# Designing a helical minibinder against the antitoxin HigA

This site posed a problem of mixed chemistry. Glutamates, which are costly to strip of water, lay beside aliphatic and aromatic side chains, while the flanking loops offered backbone groups that needed well-placed hydrogen-bond partners. The target was a HigA family addiction module antidote protein, and the binder was a 66-residue design with three helices.

Target sequence: MRKLKPVTPGELLREEFLIPMGLTQYGLAKEIGVPAQRIGDIVGGKRAITADTDLRLCRFFGLSNGYWLRAQAAYDTEVAEEALAKTLAKIRPWAGVPTHAGSRA

Starting binder: SERVRNAVRRLRVKIALLEPDHNPAGRRGAIARARRYLVQLRALGPEYPEVRELIGRVEAALRRLQ

Backbone model:
Amino acid sequence: MRKLKPVTPGELLREEFLIPMGLTQYGLAKEIGVPAQRIGDIVGGKRAITADTDLRLCRFFGLSNGYWLRAQAAYDTEVAEEALAKTLAKIRPWAGVPTHAGSRA
Amino acid sequence: SERVRNAVRRLRVKIALLEPDHNPAGRRGAIARARRYLVQLRALGPEYPEVRELIGRVEAALRRLQ
Repeated sequence: MRKLKPVTPGELLREEFLIPMGLTQYGLAKEIGVPAQRIGDIVGGKRAITADTDLRLCRFFGLSNGYWLRAQAAYDTEVAEEALAKTLAKIRPWAGVPTHAGSRA
Repeated sequence: SERVRNAVRRLRVKIALLEPDHNPAGRRGAIARARRYLVQLRALGPEYPEVRELIGRVEAALRRLQ
């Protein structure tokens, strides 16, 4: 079985908020003052979360600001890690302070 | 199995997004989501170490939310 795609912010919105709350995409769009197609594109995985959309959704759902941006970052990072695995393995970590170096305190 | 690994990978993201501080409506929503995740995790099988780890995280999140 192939690896499933990472969770998108739109999947999170649909599966964890809209469906359990009985809220339609159109109803959500009206409540937060955006075109319905924006919500549809987000749910469909075709549109990324912007700060504008994050703030509107967080206000509506009672979430801490940045909730949806963090979900977007997790998705983008997971996708990029898979695509770049071999490339990242070739990058040498900067030779900085050892993990247990003394603190200044 | 691949099915368990895929489910764990996807749930880990959702669990990381369980927030400890919400207004009352947001907190109720987070509790509901956390309870659904526990059901899903228990159905996957607690014999898998990665499933047990996530159960622990969700239980800790529920203690903070309730």

Every structure and binding outcome here came from computational prediction, with nothing measured. Each mutant was made from, and compared with, the best design at that point, called the parent.

## H22A

His22, in the loop after the binder's first helix, only grazed target Gly62 and Leu63. In the prediction, H22A appeared beneficial to binding, and the mutant became the parent.

Ala22 formed a backbone-to-backbone hydrogen bond with target Gly62. The smaller side chain may have let the two main chains approach more closely.

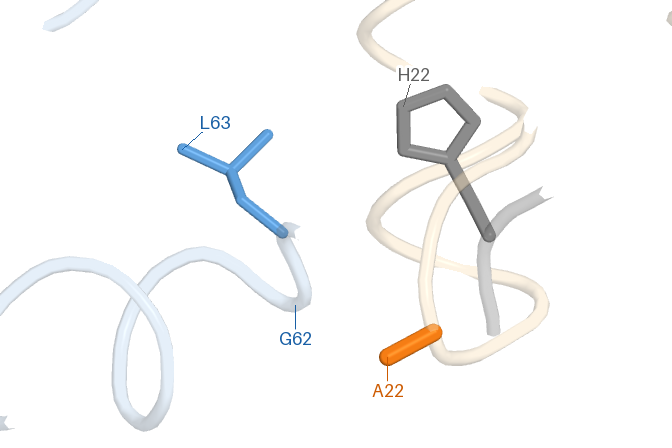
H22A beside target Gly62 and Leu63, with the old side chain in gray, the new one in orange and target residues in blue. Each close-up shows one of several predicted models, with close polar atoms joined by dashes; some don't hold up in repeat predictions, and the text doesn't count them.

## K14Y and R33E

Lys14 in binder helix 1 packed against target Val7 and Glu16 and formed a salt bridge with the latter. Arg33 in helix 2 rested on target Phe17. The K14Y/R33E mutant showed greatly reduced predicted binding.

No reliable bound arrangement emerged. Removing two positive charges and adding a negative one probably suited this acidic region poorly, though the two effects could not be separated.

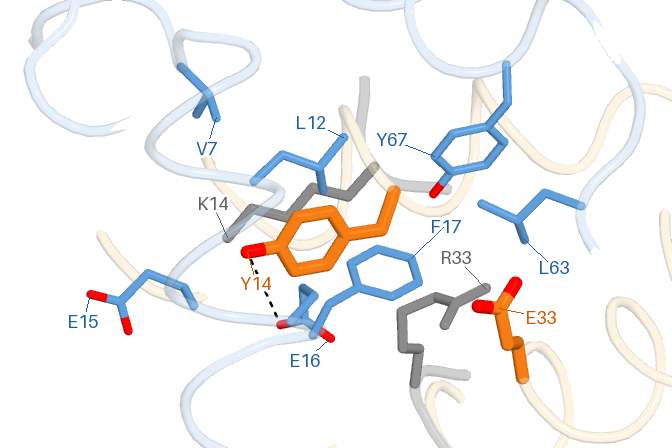
K14Y and R33E among target residues including Val7, Glu15, Glu16 and Phe17.

## E2T and K14Y

Glu2, at the start of binder helix 1, lay against target Arg2, while binder Lys14 contacted target Val7 and Glu16. Introducing E2T and K14Y sharply decreased the computed affinity.

Thr2 just brushed target Met1, and Tyr14 packed against target Leu12 and Glu16 without the salt bridge. Binder Arg9 and Arg10 also lost their hydrogen bonds to the target backbone. Ring packing may have been a poor exchange for a charge pair, but E2T could have contributed too.

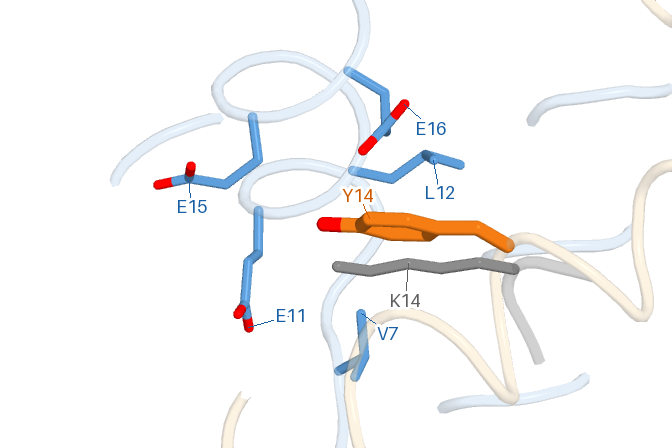
K14Y beside target Val7, Glu11, Leu12, Glu15 and Glu16.

## L17M

Leu17, late in binder helix 1, sat against target Tyr67 and Ala71. Bearing L17M, the binder was predicted to bind less strongly.

Met17 kept both neighbours, reached target Leu12 and Arg70, and made a backbone hydrogen bond to Tyr67. Elsewhere, binder Arg10 gained a salt bridge with target Glu15, but it and binder Arg36 each lost a hydrogen bond to the target backbone. The longer side chain may have nudged the binder out of register, so that local gains came at a cost further away.

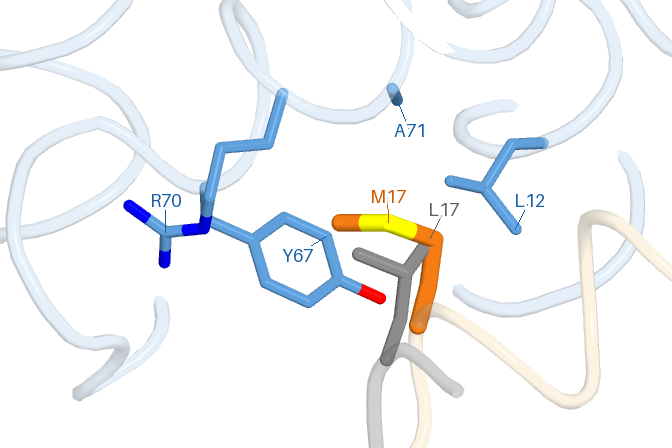
L17M beside target Leu12, Tyr67, Arg70 and Ala71.

## L17Y and A22M

These substitutions replaced binder Leu17, which touched target Tyr67 and Ala71, and loop residue Ala22, whose backbone bonded to target Gly62. The mutant's affinity was estimated to be far lower than the parent's.

The binder could not be placed with confidence. Both side chains had grown, so crowding was a plausible cause, consistent with the earlier result for methionine at position 17.

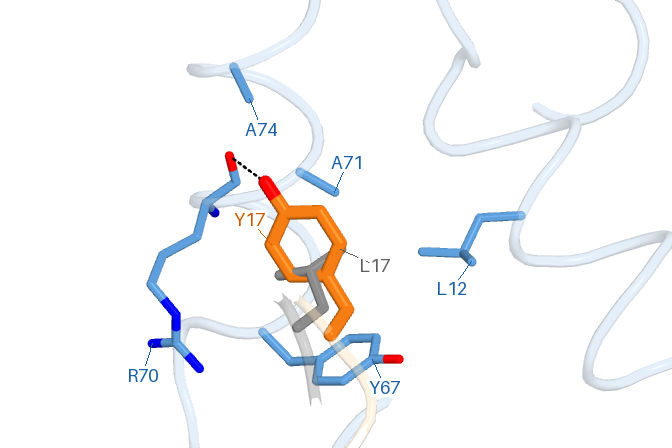
L17Y with target Leu12, Tyr67, Arg70, Ala71 and Ala74.

## G26D and R33E

Gly26 in the binder loop lightly touched target Phe61 and Gly62, and binder Arg33 leaned on target Phe17. Together, G26D and R33E appeared highly detrimental to modelled binding.

There was no dependable complex to inspect. Two new carboxylates may have been repelled by the target's glutamates, and replacing glycine may also have restricted the loop.

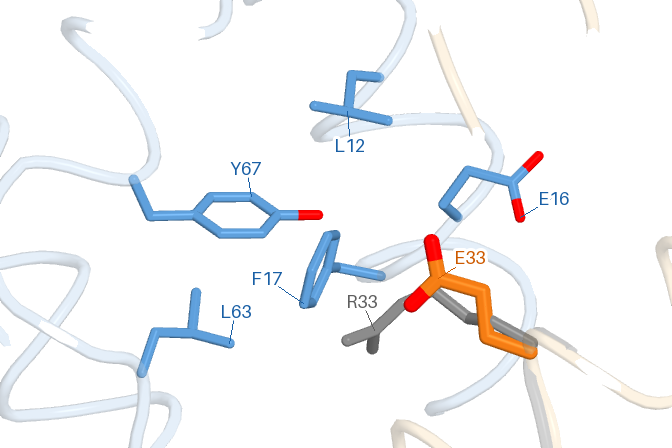
R33E, with the mutant laid onto the parent's pose, near target Glu16, Phe17 and Tyr67.

## R10K and K14H

Arg10 in binder helix 1 packed against target Leu4 and Val7, hydrogen-bonded to the Lys5 backbone and paired with Glu11. One turn along, Lys14 paired with target Glu16. The R10K/K14H mutant showed much weaker predicted binding.

No convincing binding mode was found. Lysine keeps arginine's charge but lacks its broad hydrogen-bonding head, while histidine is shorter than lysine and mostly neutral. Either difference could have mattered.

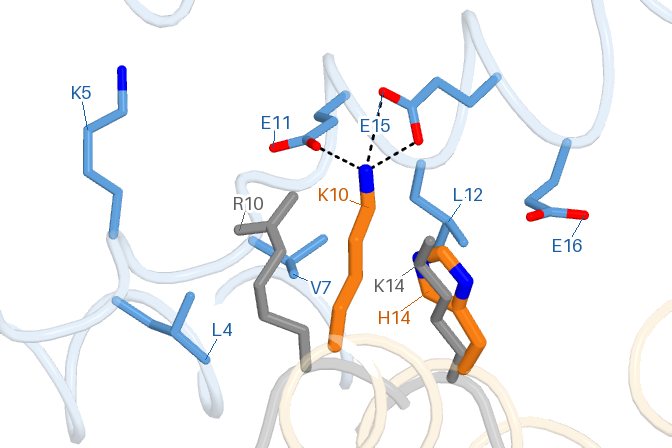
R10K and K14H with target residues including Leu4, Lys5, Glu11 and Glu16.

## L17M and R33I

In the parent, Leu17 contacted target Tyr67 and Ala71, and Arg33 contacted target Phe17. Introducing L17M and R33I greatly decreased the expected affinity.

Met17 again added target Leu12 and Arg70 to its neighbours, and Ile33 packed against target Glu16 and Phe17. Since L17M alone had cost less, R33I probably added to the damage, perhaps by removing a positive charge near Glu16.

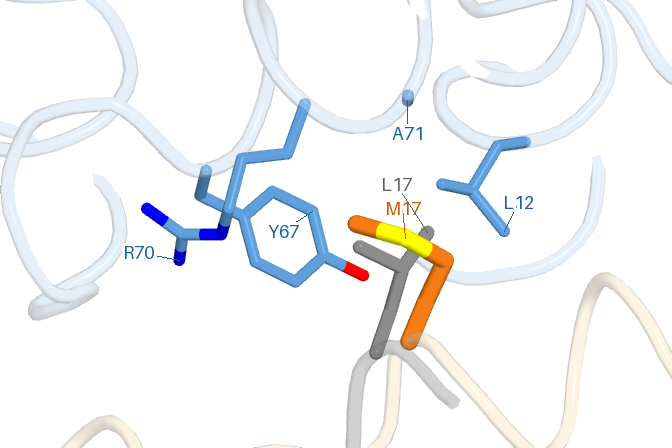
L17M in the double mutant, with target Leu12, Tyr67, Arg70 and Ala71.

## G26A and R36E

Binder Gly26 skimmed target Phe61 and Gly62. Arg36 in helix 2 held target Glu16 through both a salt bridge and a hydrogen bond to its backbone, and also touched target Pro20. With G26A and R36E, the binder was predicted to bind less strongly.

Ala26 packed against target Gly62, but Glu36 made no lasting contact. Reversing the charge opposite Glu16 seemed the likelier cause, although neither substitution was tried alone.

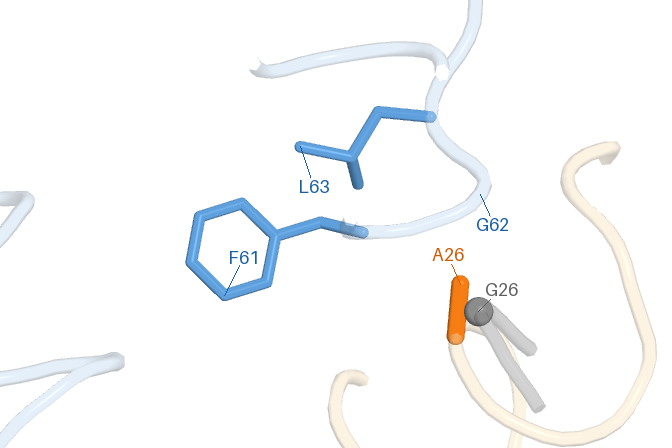
G26A beside target Phe61, Gly62 and Leu63.

## R9H and R33Y

Arg9 in binder helix 1 linked two parts of the target, hydrogen-bonding to the Leu4 backbone and forming a salt bridge with Glu78. Binder Arg33 lay on target Phe17. The R9H/R33Y mutant's affinity was estimated to be far below the parent's.

Its position on the target was uncertain. Histidine probably lacked the reach and charge to make both links, and the tyrosine may have brought a penalty of its own.

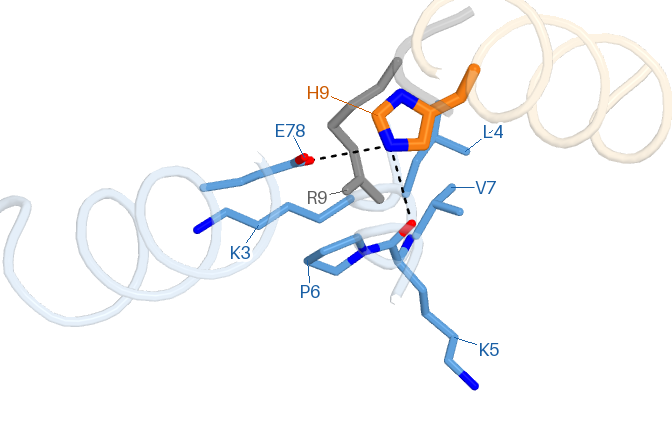
R9H with target residues including Lys3, Leu4 and Glu78.

## N6K and R33F

Asn6 in binder helix 1 hydrogen-bonded to the backbone of target Arg2 and packed against Leu4, while binder Arg33 met target Phe17. In the computed result, N6K with R33F appeared severely detrimental to binding.

No trustworthy complex resulted, so there was no evidence that the two phenylalanines could stack. The loss of either original polar side chain might have been responsible.

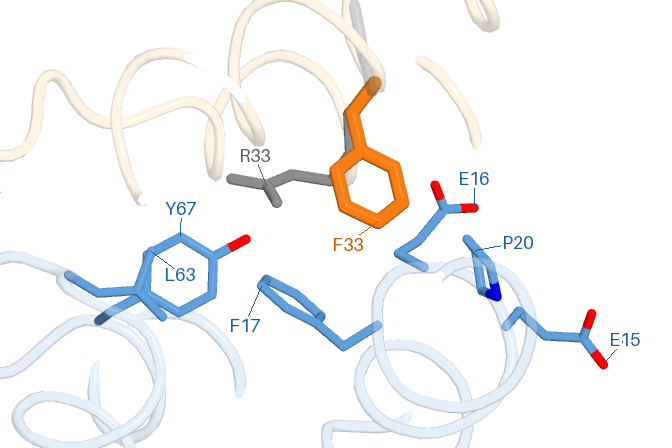
R33F, with the mutant laid onto the parent's pose, near target Glu16, Phe17 and Pro20.

## R33V

Here binder Arg33, whose only steady partner was target Phe17, was changed alone. The R33V mutant showed greatly reduced predicted binding.

Val33 lost Phe17 and scarcely reached target Glu16. The binder shifted, and its Arg9 lost the hydrogen bond to the target Leu4 backbone. A short, branched side chain apparently could not provide the support that arginine had given helix 2.

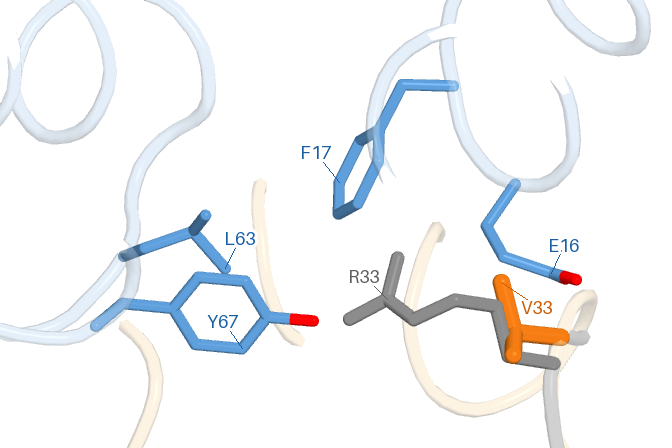
R33V beside target Glu16, Phe17, Leu63 and Tyr67.

## R33W

This substitution put a large aromatic ring where binder Arg33 had met target Phe17. Introducing R33W steeply decreased the modelled affinity.

The binder found no well-defined placement. Small, large and acidic replacements had now all fared badly, alone or in pairs. Arginine's packing contact did not fully explain this, but its combination of reach, flexibility and positive charge near target Glu16 might.

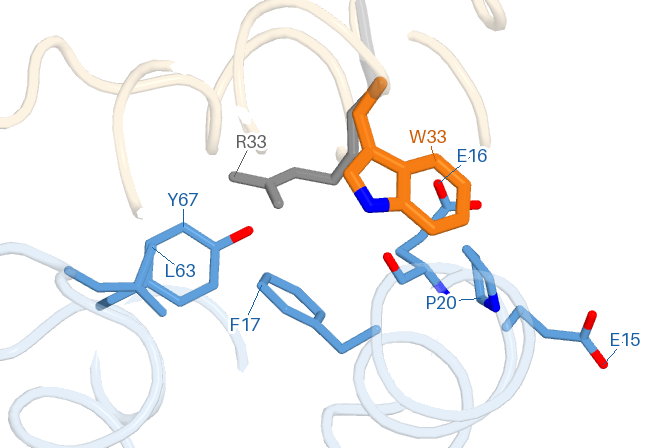
R33W, with the mutant laid onto the parent's pose, near target Glu15, Glu16 and Phe17.

## P20D and E50G

The binder's Pro20, at the end of helix 1, made a backbone hydrogen bond to target Ser64. Glu50 in helix 3 had no persistent contact with the target. Bearing P20D and E50G, the binder was predicted to bind much more strongly, and both substitutions passed into the new parent.

Asp20 only grazed target Ser64 and Arg70, and Gly50 made no steady contact. Binder Val13 gained packing against target Val7 and Ala74, as did Leu17 against target Arg70. Meanwhile, binder Lys14 lost target Val7, and binder Glu19 lost its salt bridge with Arg70.

Removing the rigid proline may have let helix 1 settle better, with aspartate suiting the nearby arginine. An indirect contribution from E50G could not be excluded.

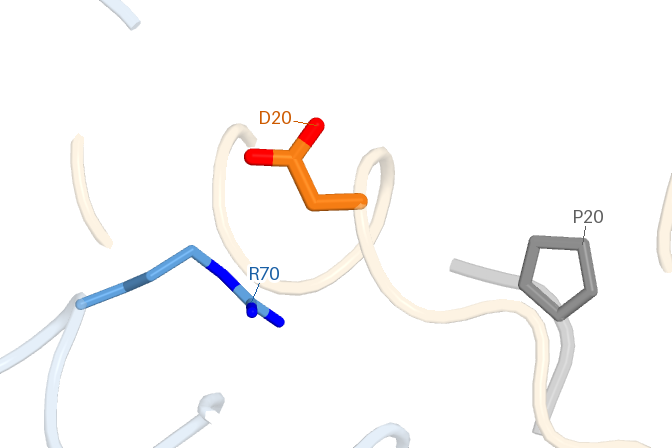
P20D near target Arg70, with the old binder laid onto the new pose.

## A22H and Y48H

In this parent, the backbone of Ala22 hydrogen-bonded to target Ser64, while Tyr48, in the loop before helix 3, had no steady target partner. The A22H/Y48H mutant's affinity was estimated to be higher than the parent's, and both substitutions were carried forward.

His22 kept the same bond, and His48 gained no lasting contact. Packing against target Val7 passed from binder Val13 back to Lys14. These contacts did not explain the gain. Since A22H reversed the first substitution, either the preference at position 22 had changed with its surroundings or Y48H supplied the benefit.

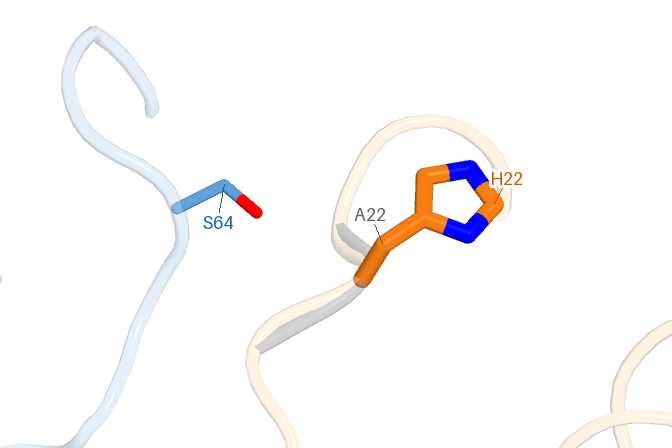
A22H beside target Ser64.

## N6V and N23W

Binder Asn6 now simply packed against target Leu4. Asn23, in the binder loop, fitted against target Gly62 and Leu63, hydrogen-bonded to the Leu63 backbone and used its own backbone to bond with Ser64. N6V with N23W appeared strongly detrimental to predicted binding.

Val6 still touched Leu4, whereas Trp23 kept none of the asparagine's contacts. This suggested, without isolating it, that position 23 needed a compact polar side chain to meet the target backbone.

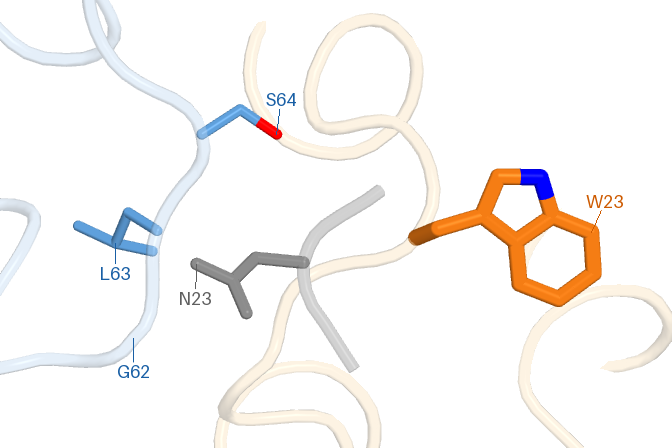
N23W beside target Gly62, Leu63 and Ser64.

## K14N and R36K

Binder Lys14 and Arg36 formed salt bridges with target Glu16 from separate helices, and packed against target Val7 and Pro20, respectively. The K14N/R36K mutant showed much poorer computed binding.

The binder adopted a different orientation, with Asn14 brushing target Ala74 and Lys36 lying against target Leu4. Altering both partners of Glu16 at once probably released an anchor that had positioned the two helices.

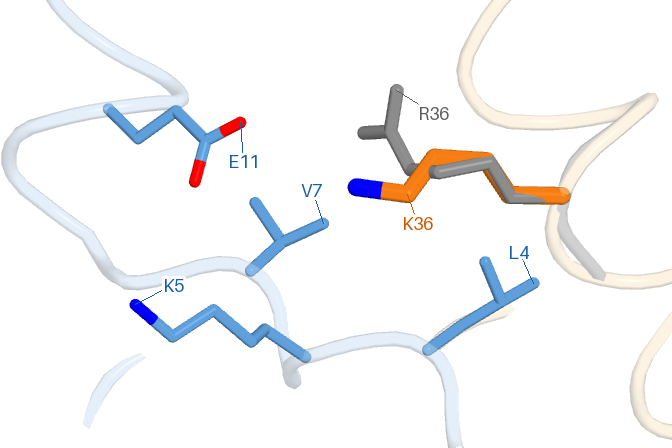
R36K with target Leu4, Lys5, Val7 and Glu11, with the old binder laid onto the new pose.

## The final design

The best design was the A22H/Y48H mutant, which was predicted to bind far better than the starting binder. Because position 22 had returned to histidine, its net substitutions were P20D, Y48H and E50G. Its interface was modelled with confidence, and none of these three residues was among the main contacts.

Final binder: SERVRNAVRRLRVKIALLEDDHNPAGRRGAIARARRYLVQLRALGPEHPGVRELIGRVEAALRRLQ

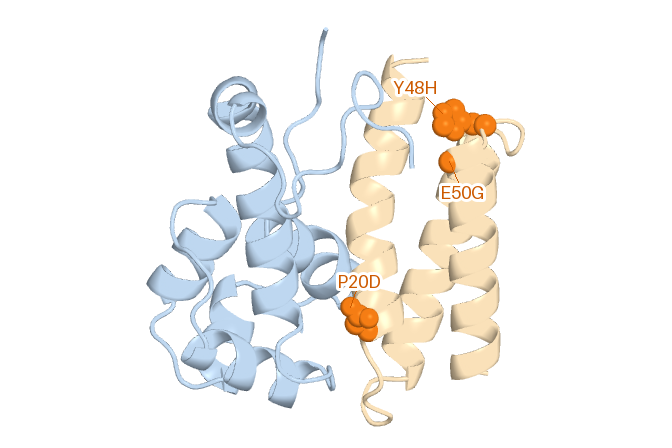
The final complex, with the target in pale blue, the binder in pale orange and side chains that differ from the start as orange spheres.

## What this target wanted from a binder

The predictions favored long, positively charged side chains facing the target's glutamates. Binder Arg9 paired with target Glu78, Arg10 with target Glu11, and both Lys14 and Arg36 with target Glu16, which also accepted a hydrogen bond from binder Tyr37. Arginine was strongly preferred at position 33, against target Phe17. The evidence there included single substitutions, whereas the other basic positions were changed only in pairs.

On the hydrophobic patch formed by target Leu12, Tyr67 and Ala71, the predictions favored leucine at binder position 17. Along target Gly62 to Ser64, they favored a close-fitting binder loop, with hydrogen bonds from the small polar residues Asp21 and Asn23 and from the backbones of His22 and Gly26.

The changes to avoid, on these predictions, were removing or reversing the positive charges at the interface, exchanging Arg33 for a hydrophobic residue, and putting longer or bulkier side chains at positions 17 and 23. The favored designs kept those side chains and varied residues at the edge of the interface or outside it.